The target is a bacterial globin, or possibly one domain of it, with the sequence MRPLDDQDLYATIGEDGFARLVAAFYRQVPGDDILGPMYPPHDLPGAEARLRDFLVGRFGGPPRYVEQRGHPRLRMRHMPFVVDARARDRWVSLMTRALDDTALPPDADALLRAFFEAVATHMINRE

The site is largely helical. It centres on the target's stretch from Pro106 to His122, where small and nonpolar side chains lie among charged ones such as Arg113 and Glu117. It also takes in Asp6 and Arg58, along with the loop residues Met1, Pro3 and Met76.

The binder is a 122-residue nanobody, numbered sequentially along its chain, and starts as QVQLVETGGGLVQAGGSLRLSCAASGNISIFNALGWYRQAPGKQRELVAAIYASGSTKYADSVQGRFTISRDNAKNAVYLQMNSLTPEDTAVYFCNAIEIYPSEGFRIDSYWGQGTQVTVSS

This is the structural model for those sequences.
Amino acid sequence: MRPLDDQDLYATIGEDGFARLVAAFYRQVPGDDILGPMYPPHDLPGAEARLRDFLVGRFGGPPRYVEQRGHPRLRMRHMPFVVDARARDRWVSLMTRALDDTALPPDADALLRAFFEAVATHMINRE
Amino acid sequence: QVQLVETGGGLVQAGGSLRLSCAASGNISIFNALGWYRQAPGKQRELVAAIYASGSTKYADSVQGRFTISRDNAKNAVYLQMNSLTPEDTAVYFCNAIEIYPSEGFRIDSYWGQGTQVTVSS
Repeated sequence: MRPLDDQDLYATIGEDGFARLVAAFYRQVPGDDILGPMYPPHDLPGAEARLRDFLVGRFGGPPRYVEQRGHPRLRMRHMPFVVDARARDRWVSLMTRALDDTALPPDADALLRAFFEAVATHMINRE
Repeated sequence: QVQLVETGGGLVQAGGSLRLSCAASGNISIFNALGWYRQAPGKQRELVAAIYASGSTKYADSVQGRFTISRDNAKNAVYLQMNSLTPEDTAVYFCNAIEIYPSEGFRIDSYWGQGTQVTVSS
């Protein structure tokens, strides 16, 4: 099997894979001393759905996020809450734990992990 | 285009060790991930180990504790130290690099070496 290309990821882990990953991330957010205060409590389900829909569309699934919110480049400029080094590091830490907890196939895990680190790093460098 | 060349493969007896090296034609500090894959006869290629720009690593369950991936940016090289080898580790081992381009919508490019054979005899 060749390594996954980013457009094959949805076919590999499905809607359920992204939903489980994003749910695992957001379960940690209310209790986190850095990221928790950045989210309005009533909007946590909305934030979860937006991140899930973004990832689904980015990696070969239905383009629900783009149809509702426009092109990904504007979204990538302000990937949620990654505006300083402390928030970036915590976001990556919680997303890394979510990846570990979701136990996706190793090829999918490797690609997503590299992607999340790249996105987080890019947001800091654009400050 | 970056070129990756693997060396260090060969024949080794079970229980032995090998160290694979992957030399890059360019600066490896730009890669978001570097990794080793393997393909055994009649099987699909699988991830063995990855190392990320952060320094974190990921290993296949079958090699955890026996294999160690590392990188040396000054030498533009990636290594796989393989200990306690078994015949099930017999495969062609490939070096892989992932580069992500934020200015192009986070486009992902993947680069591959030609592979090096590792054969573990009982």

All structures here are models, and every effect on binding is a prediction from evaluating them, not a measurement. Each round is compared with the parent, the best design up to that point.

In the starting model, the binder's CDR3 lays Ile100 against target Ala114, Phe115 and Ala118. Binder Phe106 sits against target Met76, Phe115, Val119 and His122, and makes a backbone hydrogen bond to target Arg58. From CDR2, Ser54 hydrogen-bonds to target Glu117, while framework residues meet the target's N-terminus and Pro106.

Round 1 changes alanine 53 to valine in CDR2, where the alanine only grazes target Glu117. The variant is predicted to bind worse, and the parent stays. No reliable bound arrangement emerges, so the cause is uncertain, but a branched side chain may disturb the neighbouring binder residues Tyr52 and Ser54.

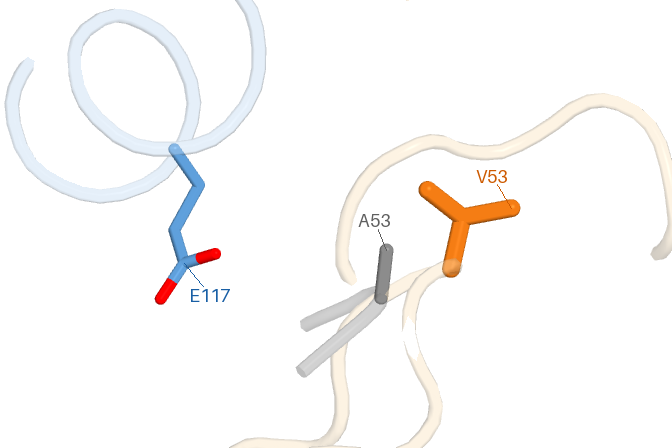
Alanine 53 to valine beside target Glu117, with the old side chain in gray, the new one in orange and target residues in blue. Only one of the repeated predictions is pictured each time, with dashes for its possible hydrogen bonds; some don't hold up in repeat predictions, and the text doesn't count them.

Round 2 replaces asparagine 32 with aspartate in CDR1. The asparagine lies at the edge of contact with target Ala114 and Ala118. This replacement is predicted to impair binding and is dropped. The model does not settle on a placement, although a negative charge would plausibly be unwelcome beside two alanines and near target Glu117.

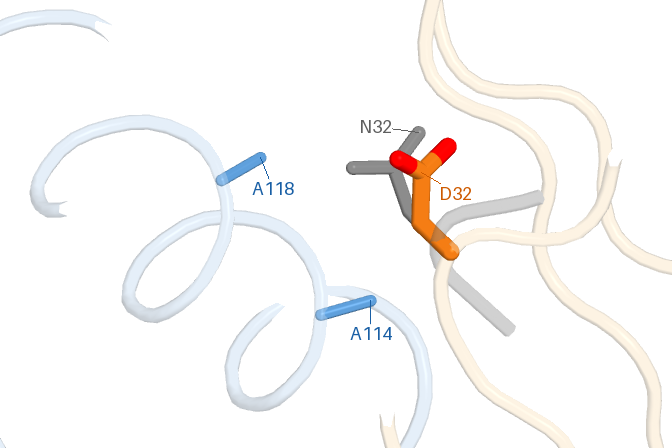
Asparagine 32 to aspartate, with target Ala114 and Ala118.

In round 3, the replacement is glycine 105 to leucine, at a CDR3 position that just brushes target Arg58. Predicted binding is about the same, so the glycine remains. The leucine rests against target Arg73, and binder Leu47 gains a backbone hydrogen bond to target Asp107. There appears to be room for a side chain here, but the added contacts bring no net benefit.

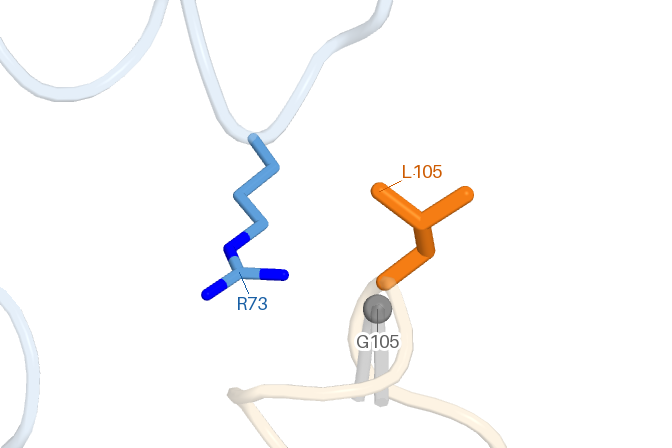
Glycine 105 to leucine, with target Arg73.

Round 4 combines tyrosine 52 to phenylalanine in CDR2 with proline 102 to isoleucine in CDR3. The tyrosine lies against target Arg113 and Ala114, and the proline against target His122. The pair is predicted to bind worse and is not kept. With no dependable model of the complex, this round alone cannot apportion the loss.

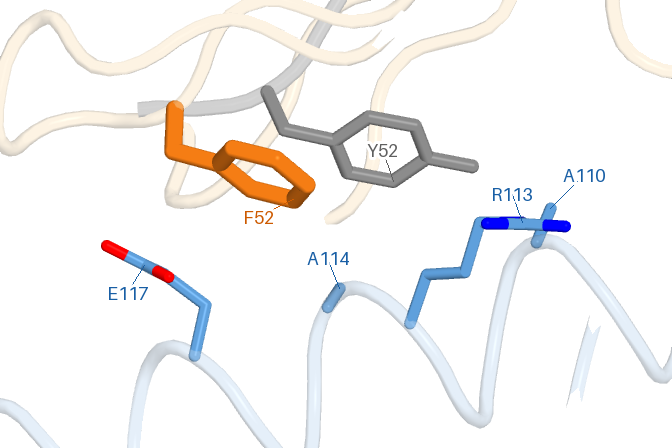
Tyrosine 52 to phenylalanine, with target Ala110, Arg113, Ala114 and Glu117.

Round 5 makes the change of tyrosine 52 to phenylalanine alone, again at the ring that meets target Arg113 and Ala114. The design is predicted to bind far better and becomes the parent. Phe52 keeps both contacts and adds target Ala110. Elsewhere, binder Arg45 reaches target Pro3, and binder Phe106 reaches target Ala118. Losing the hydroxyl probably lets the ring settle on the alanines without burying a polar group. The result also implicates Ile102 in the previous loss, perhaps because proline holds CDR3 in shape.

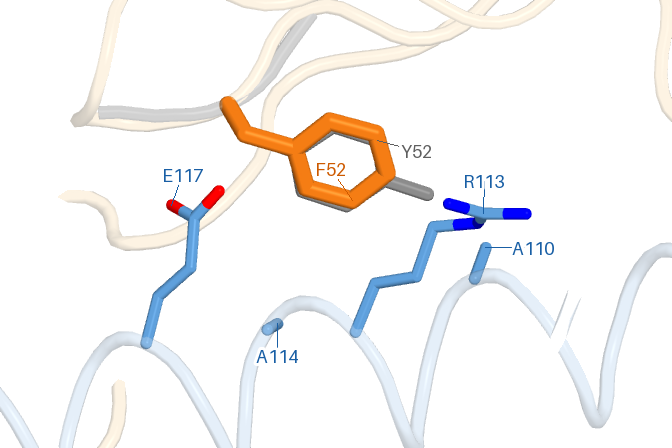
Tyrosine 52 to phenylalanine, shown against target Ala110, Arg113, Ala114 and Glu117.

Round 6 changes glycine 105 to glutamate. In this parent, the glycine makes only glancing contact with target Arg58 and Arg75. Binding is predicted to be essentially unchanged, and the parent is retained. The glutamate hydrogen-bonds to target His71. Since neither leucine nor glutamate makes a difference, the position is probably peripheral, where water competes for polar partners.

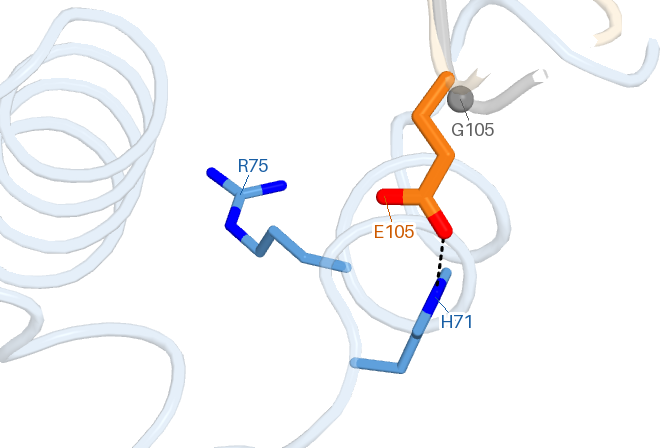
Glycine 105 to glutamate, with target His71 and Arg75.

Round 7 pairs serine 56 to histidine in CDR2 with isoleucine 100 to leucine in CDR3. The serine hydrogen-bonds to target Glu117 in this parent, and the isoleucine covers target Ala114, Phe115 and Ala118. Together the replacements are predicted to impair binding greatly, and both are discarded. The complex cannot be modelled with confidence. Histidine could crowd the glutamate, or leucine could fit the central patch poorly, but the two effects are not separated.

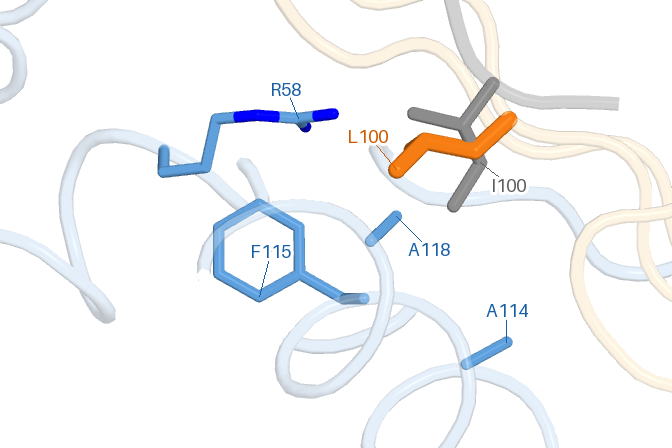
Isoleucine 100 to leucine, with target Arg58, Ala114, Phe115 and Ala118.

In round 8, isoleucine 108 to threonine alters a CDR3 residue that rests on target Asp6 and Leu111. The variant is predicted to bind much worse, leaving the parent in place. It yields no trustworthy docked structure. Threonine keeps the branching but is smaller and polar, which suggests that this spot needs nonpolar bulk.

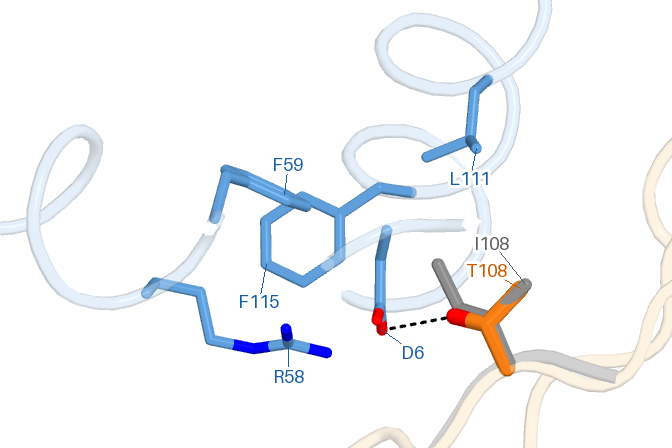
Isoleucine 108 to threonine, with target Asp6, Arg58, Phe59, Leu111 and Phe115.

Round 9 changes aspartate 109 to proline, at a CDR3 position with no persistent target contact. The replacement is predicted to impair binding severely and is rejected. No convincing placement is found. Proline restricts the backbone and removes an amide hydrogen, so it may distort the loop that presents binder Phe106 and Ile108.

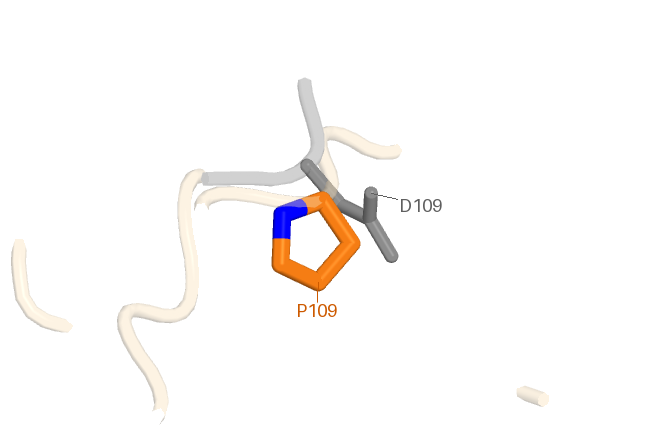
Aspartate 109 to proline, with no target residue near enough to be drawn.

Round 10 takes alanine 33 to valine in CDR1, where the alanine lightly touches target Ala114. This design is predicted to bind far worse, so the parent stands. The valine does press against Ala114, but binder Ser54 loses its hydrogen bond to target Glu117. Branching so close to the backbone may push the neighbouring CDR2 out of position.

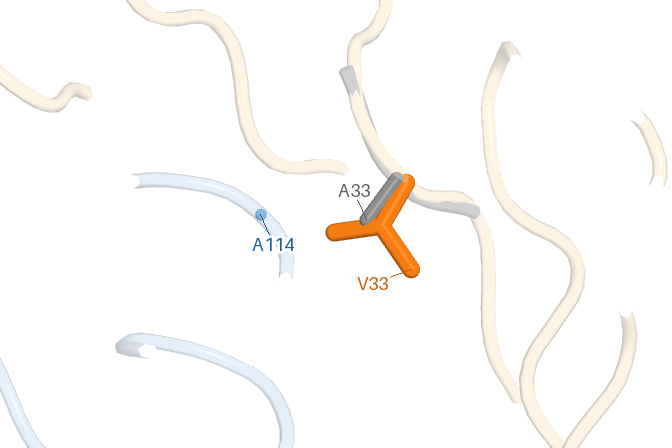
Alanine 33 to valine, with target Ala114.

Round 11 changes asparagine 32 to proline, at the CDR1 position that skims target Ala114 and Ala118. The variant is predicted to bind worse and is set aside. The proline contacts Ala114, while binder Phe106 loses its contact with target Ala118. As aspartate also fares worse, the asparagine may support the local loop geometry in a way that neither substitute does.

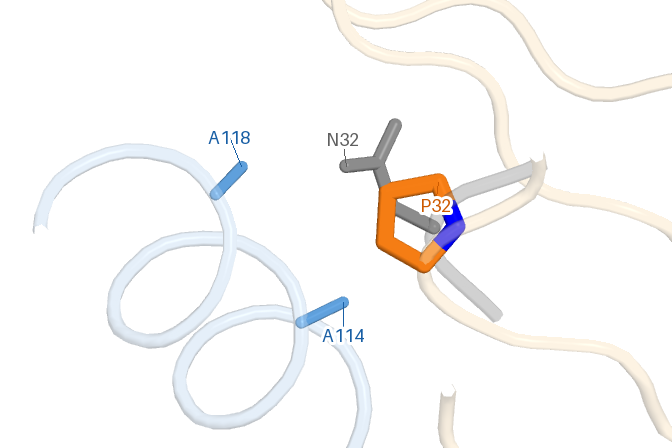
Asparagine 32 to proline, with target Ala114 and Ala118.

In round 12, the replacement is glutamate 99 to arginine in CDR3, where the glutamate has no consistent contact with the target. It is predicted to improve binding, and the variant becomes the parent. The arginine has no lasting target contact either, so contacts do not explain the gain. The charge reversal might complement the site's acidic residues from a distance, or stabilise the loop.

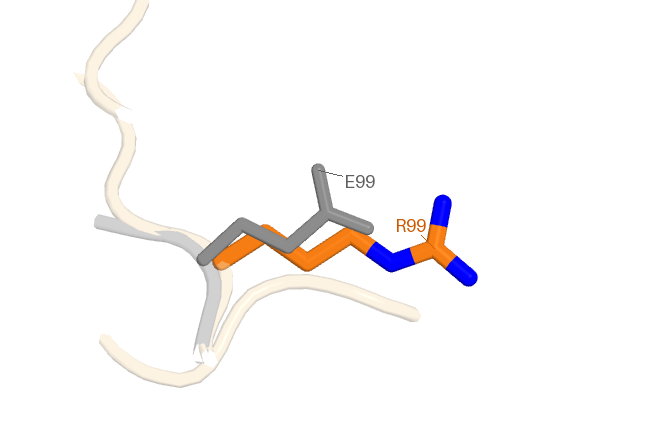
Glutamate 99 to arginine, with no target residue within drawing range.

Round 13 changes serine 56 to aspartate. In the current parent, the serine makes only marginal contact with target Glu117. Predicted binding stays about level, and the serine is kept. The aspartate puts a like charge near Glu117, and binder Gln44 loses contact with target Met1. Solvent exposure or the nearby target Arg113 may soften the repulsion.

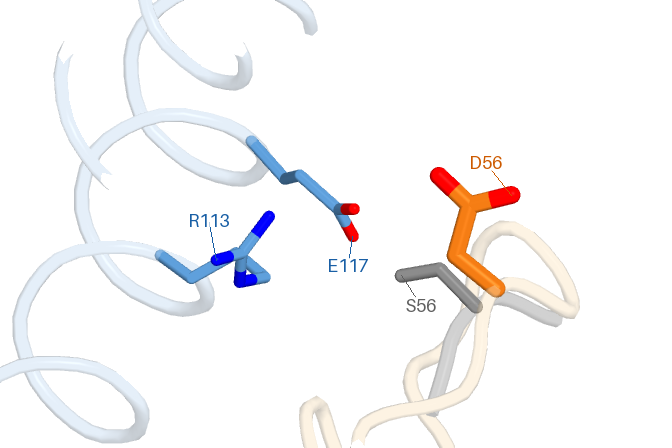
Serine 56 to aspartate, with target Arg113 and Glu117.

Round 14 combines alanine 33 to leucine in CDR1 with isoleucine 98 to leucine in CDR3. The alanine grazes target Ala114, and the isoleucine has no regular target contact. The design is predicted to bind better, and both replacements are carried forward. Leu33 lies across target Ala110 and Ala114, Leu98 stays clear of the target, and binder Ile108 loses contact with target Leu111. Leucine branches farther from the backbone than valine, so it may reach the alanines without the same crowding. Neither replacement is tested alone, however, and Leu98 could help by making room within the binder.

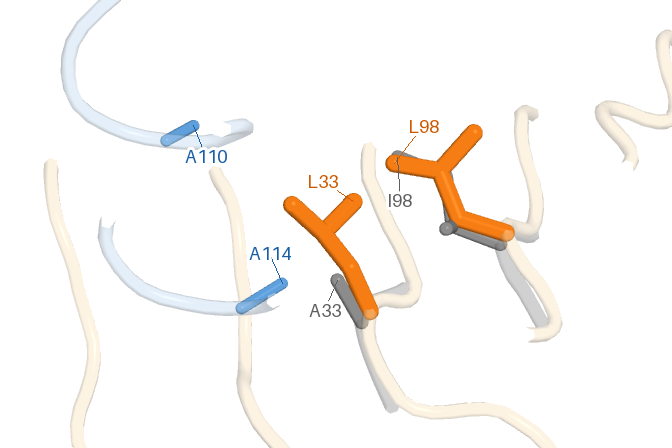
Alanine 33 to leucine and isoleucine 98 to leucine, with target Ala110 and Ala114.

Round 15 changes phenylalanine 31 to methionine, at a CDR1 position that does not steadily engage the target. No appreciable change in binding is predicted, and the parent is kept. The methionine also stays off the target, consistent with a position that contributes little to the interface.

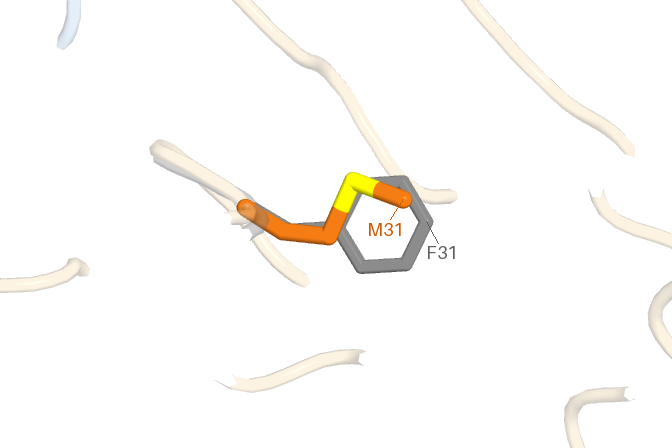
Phenylalanine 31 to methionine, with no target residue close enough to be shown.

The best design overall comes from round 14 and carries Leu33, Phe52, Leu98 and Arg99. It is predicted to bind far better than the starting nanobody, with moderate confidence in the modelled interface. Its sequence is QVQLVETGGGLVQAGGSLRLSCAASGNISIFNLLGWYRQAPGKQRELVAAIFASGSTKYADSVQGRFTISRDNAKNAVYLQMNSLTPEDTAVYFCNALRIYPSEGFRIDSYWGQGTQVTVSS

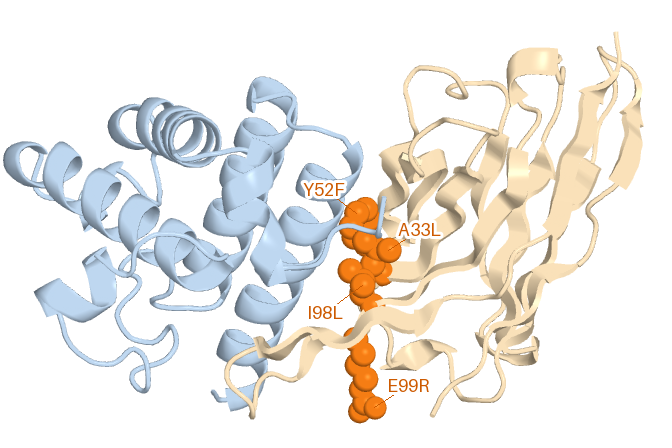
The whole final complex, with the target in pale blue, the binder in pale orange and side chains that differ from the start as orange spheres.

For this target, the predictions favor nonpolar cover over its Ala110, Ala114 and Ala118. The clearest preference is for phenylalanine over tyrosine at binder position 52, joined by Ile100 and by Leu33, the latter supported only together with Leu98. The rest of the modelled interface relies on binder Phe106 against target Met76, Phe115, Val119 and His122, on Pro102 beside target His122, and on nonpolar bulk at binder position 108. Binder Ser54 supplies a small polar partner for target Glu117, and arginine is favored over glutamate at binder position 99 despite lacking steady contact.

Within the binder, the predictions disfavor valine at 33 or 53, aspartate or proline at 32, threonine at 108, proline at 109, probably isoleucine at 102, and the combination of His56 with Leu100. The replacements tried at 31 and 105, and aspartate at 56, are tolerated without predicted gain. Overall, the models favor a close nonpolar fit to the helix that preserves the shape of the binder's loops over extra contacts at the rim.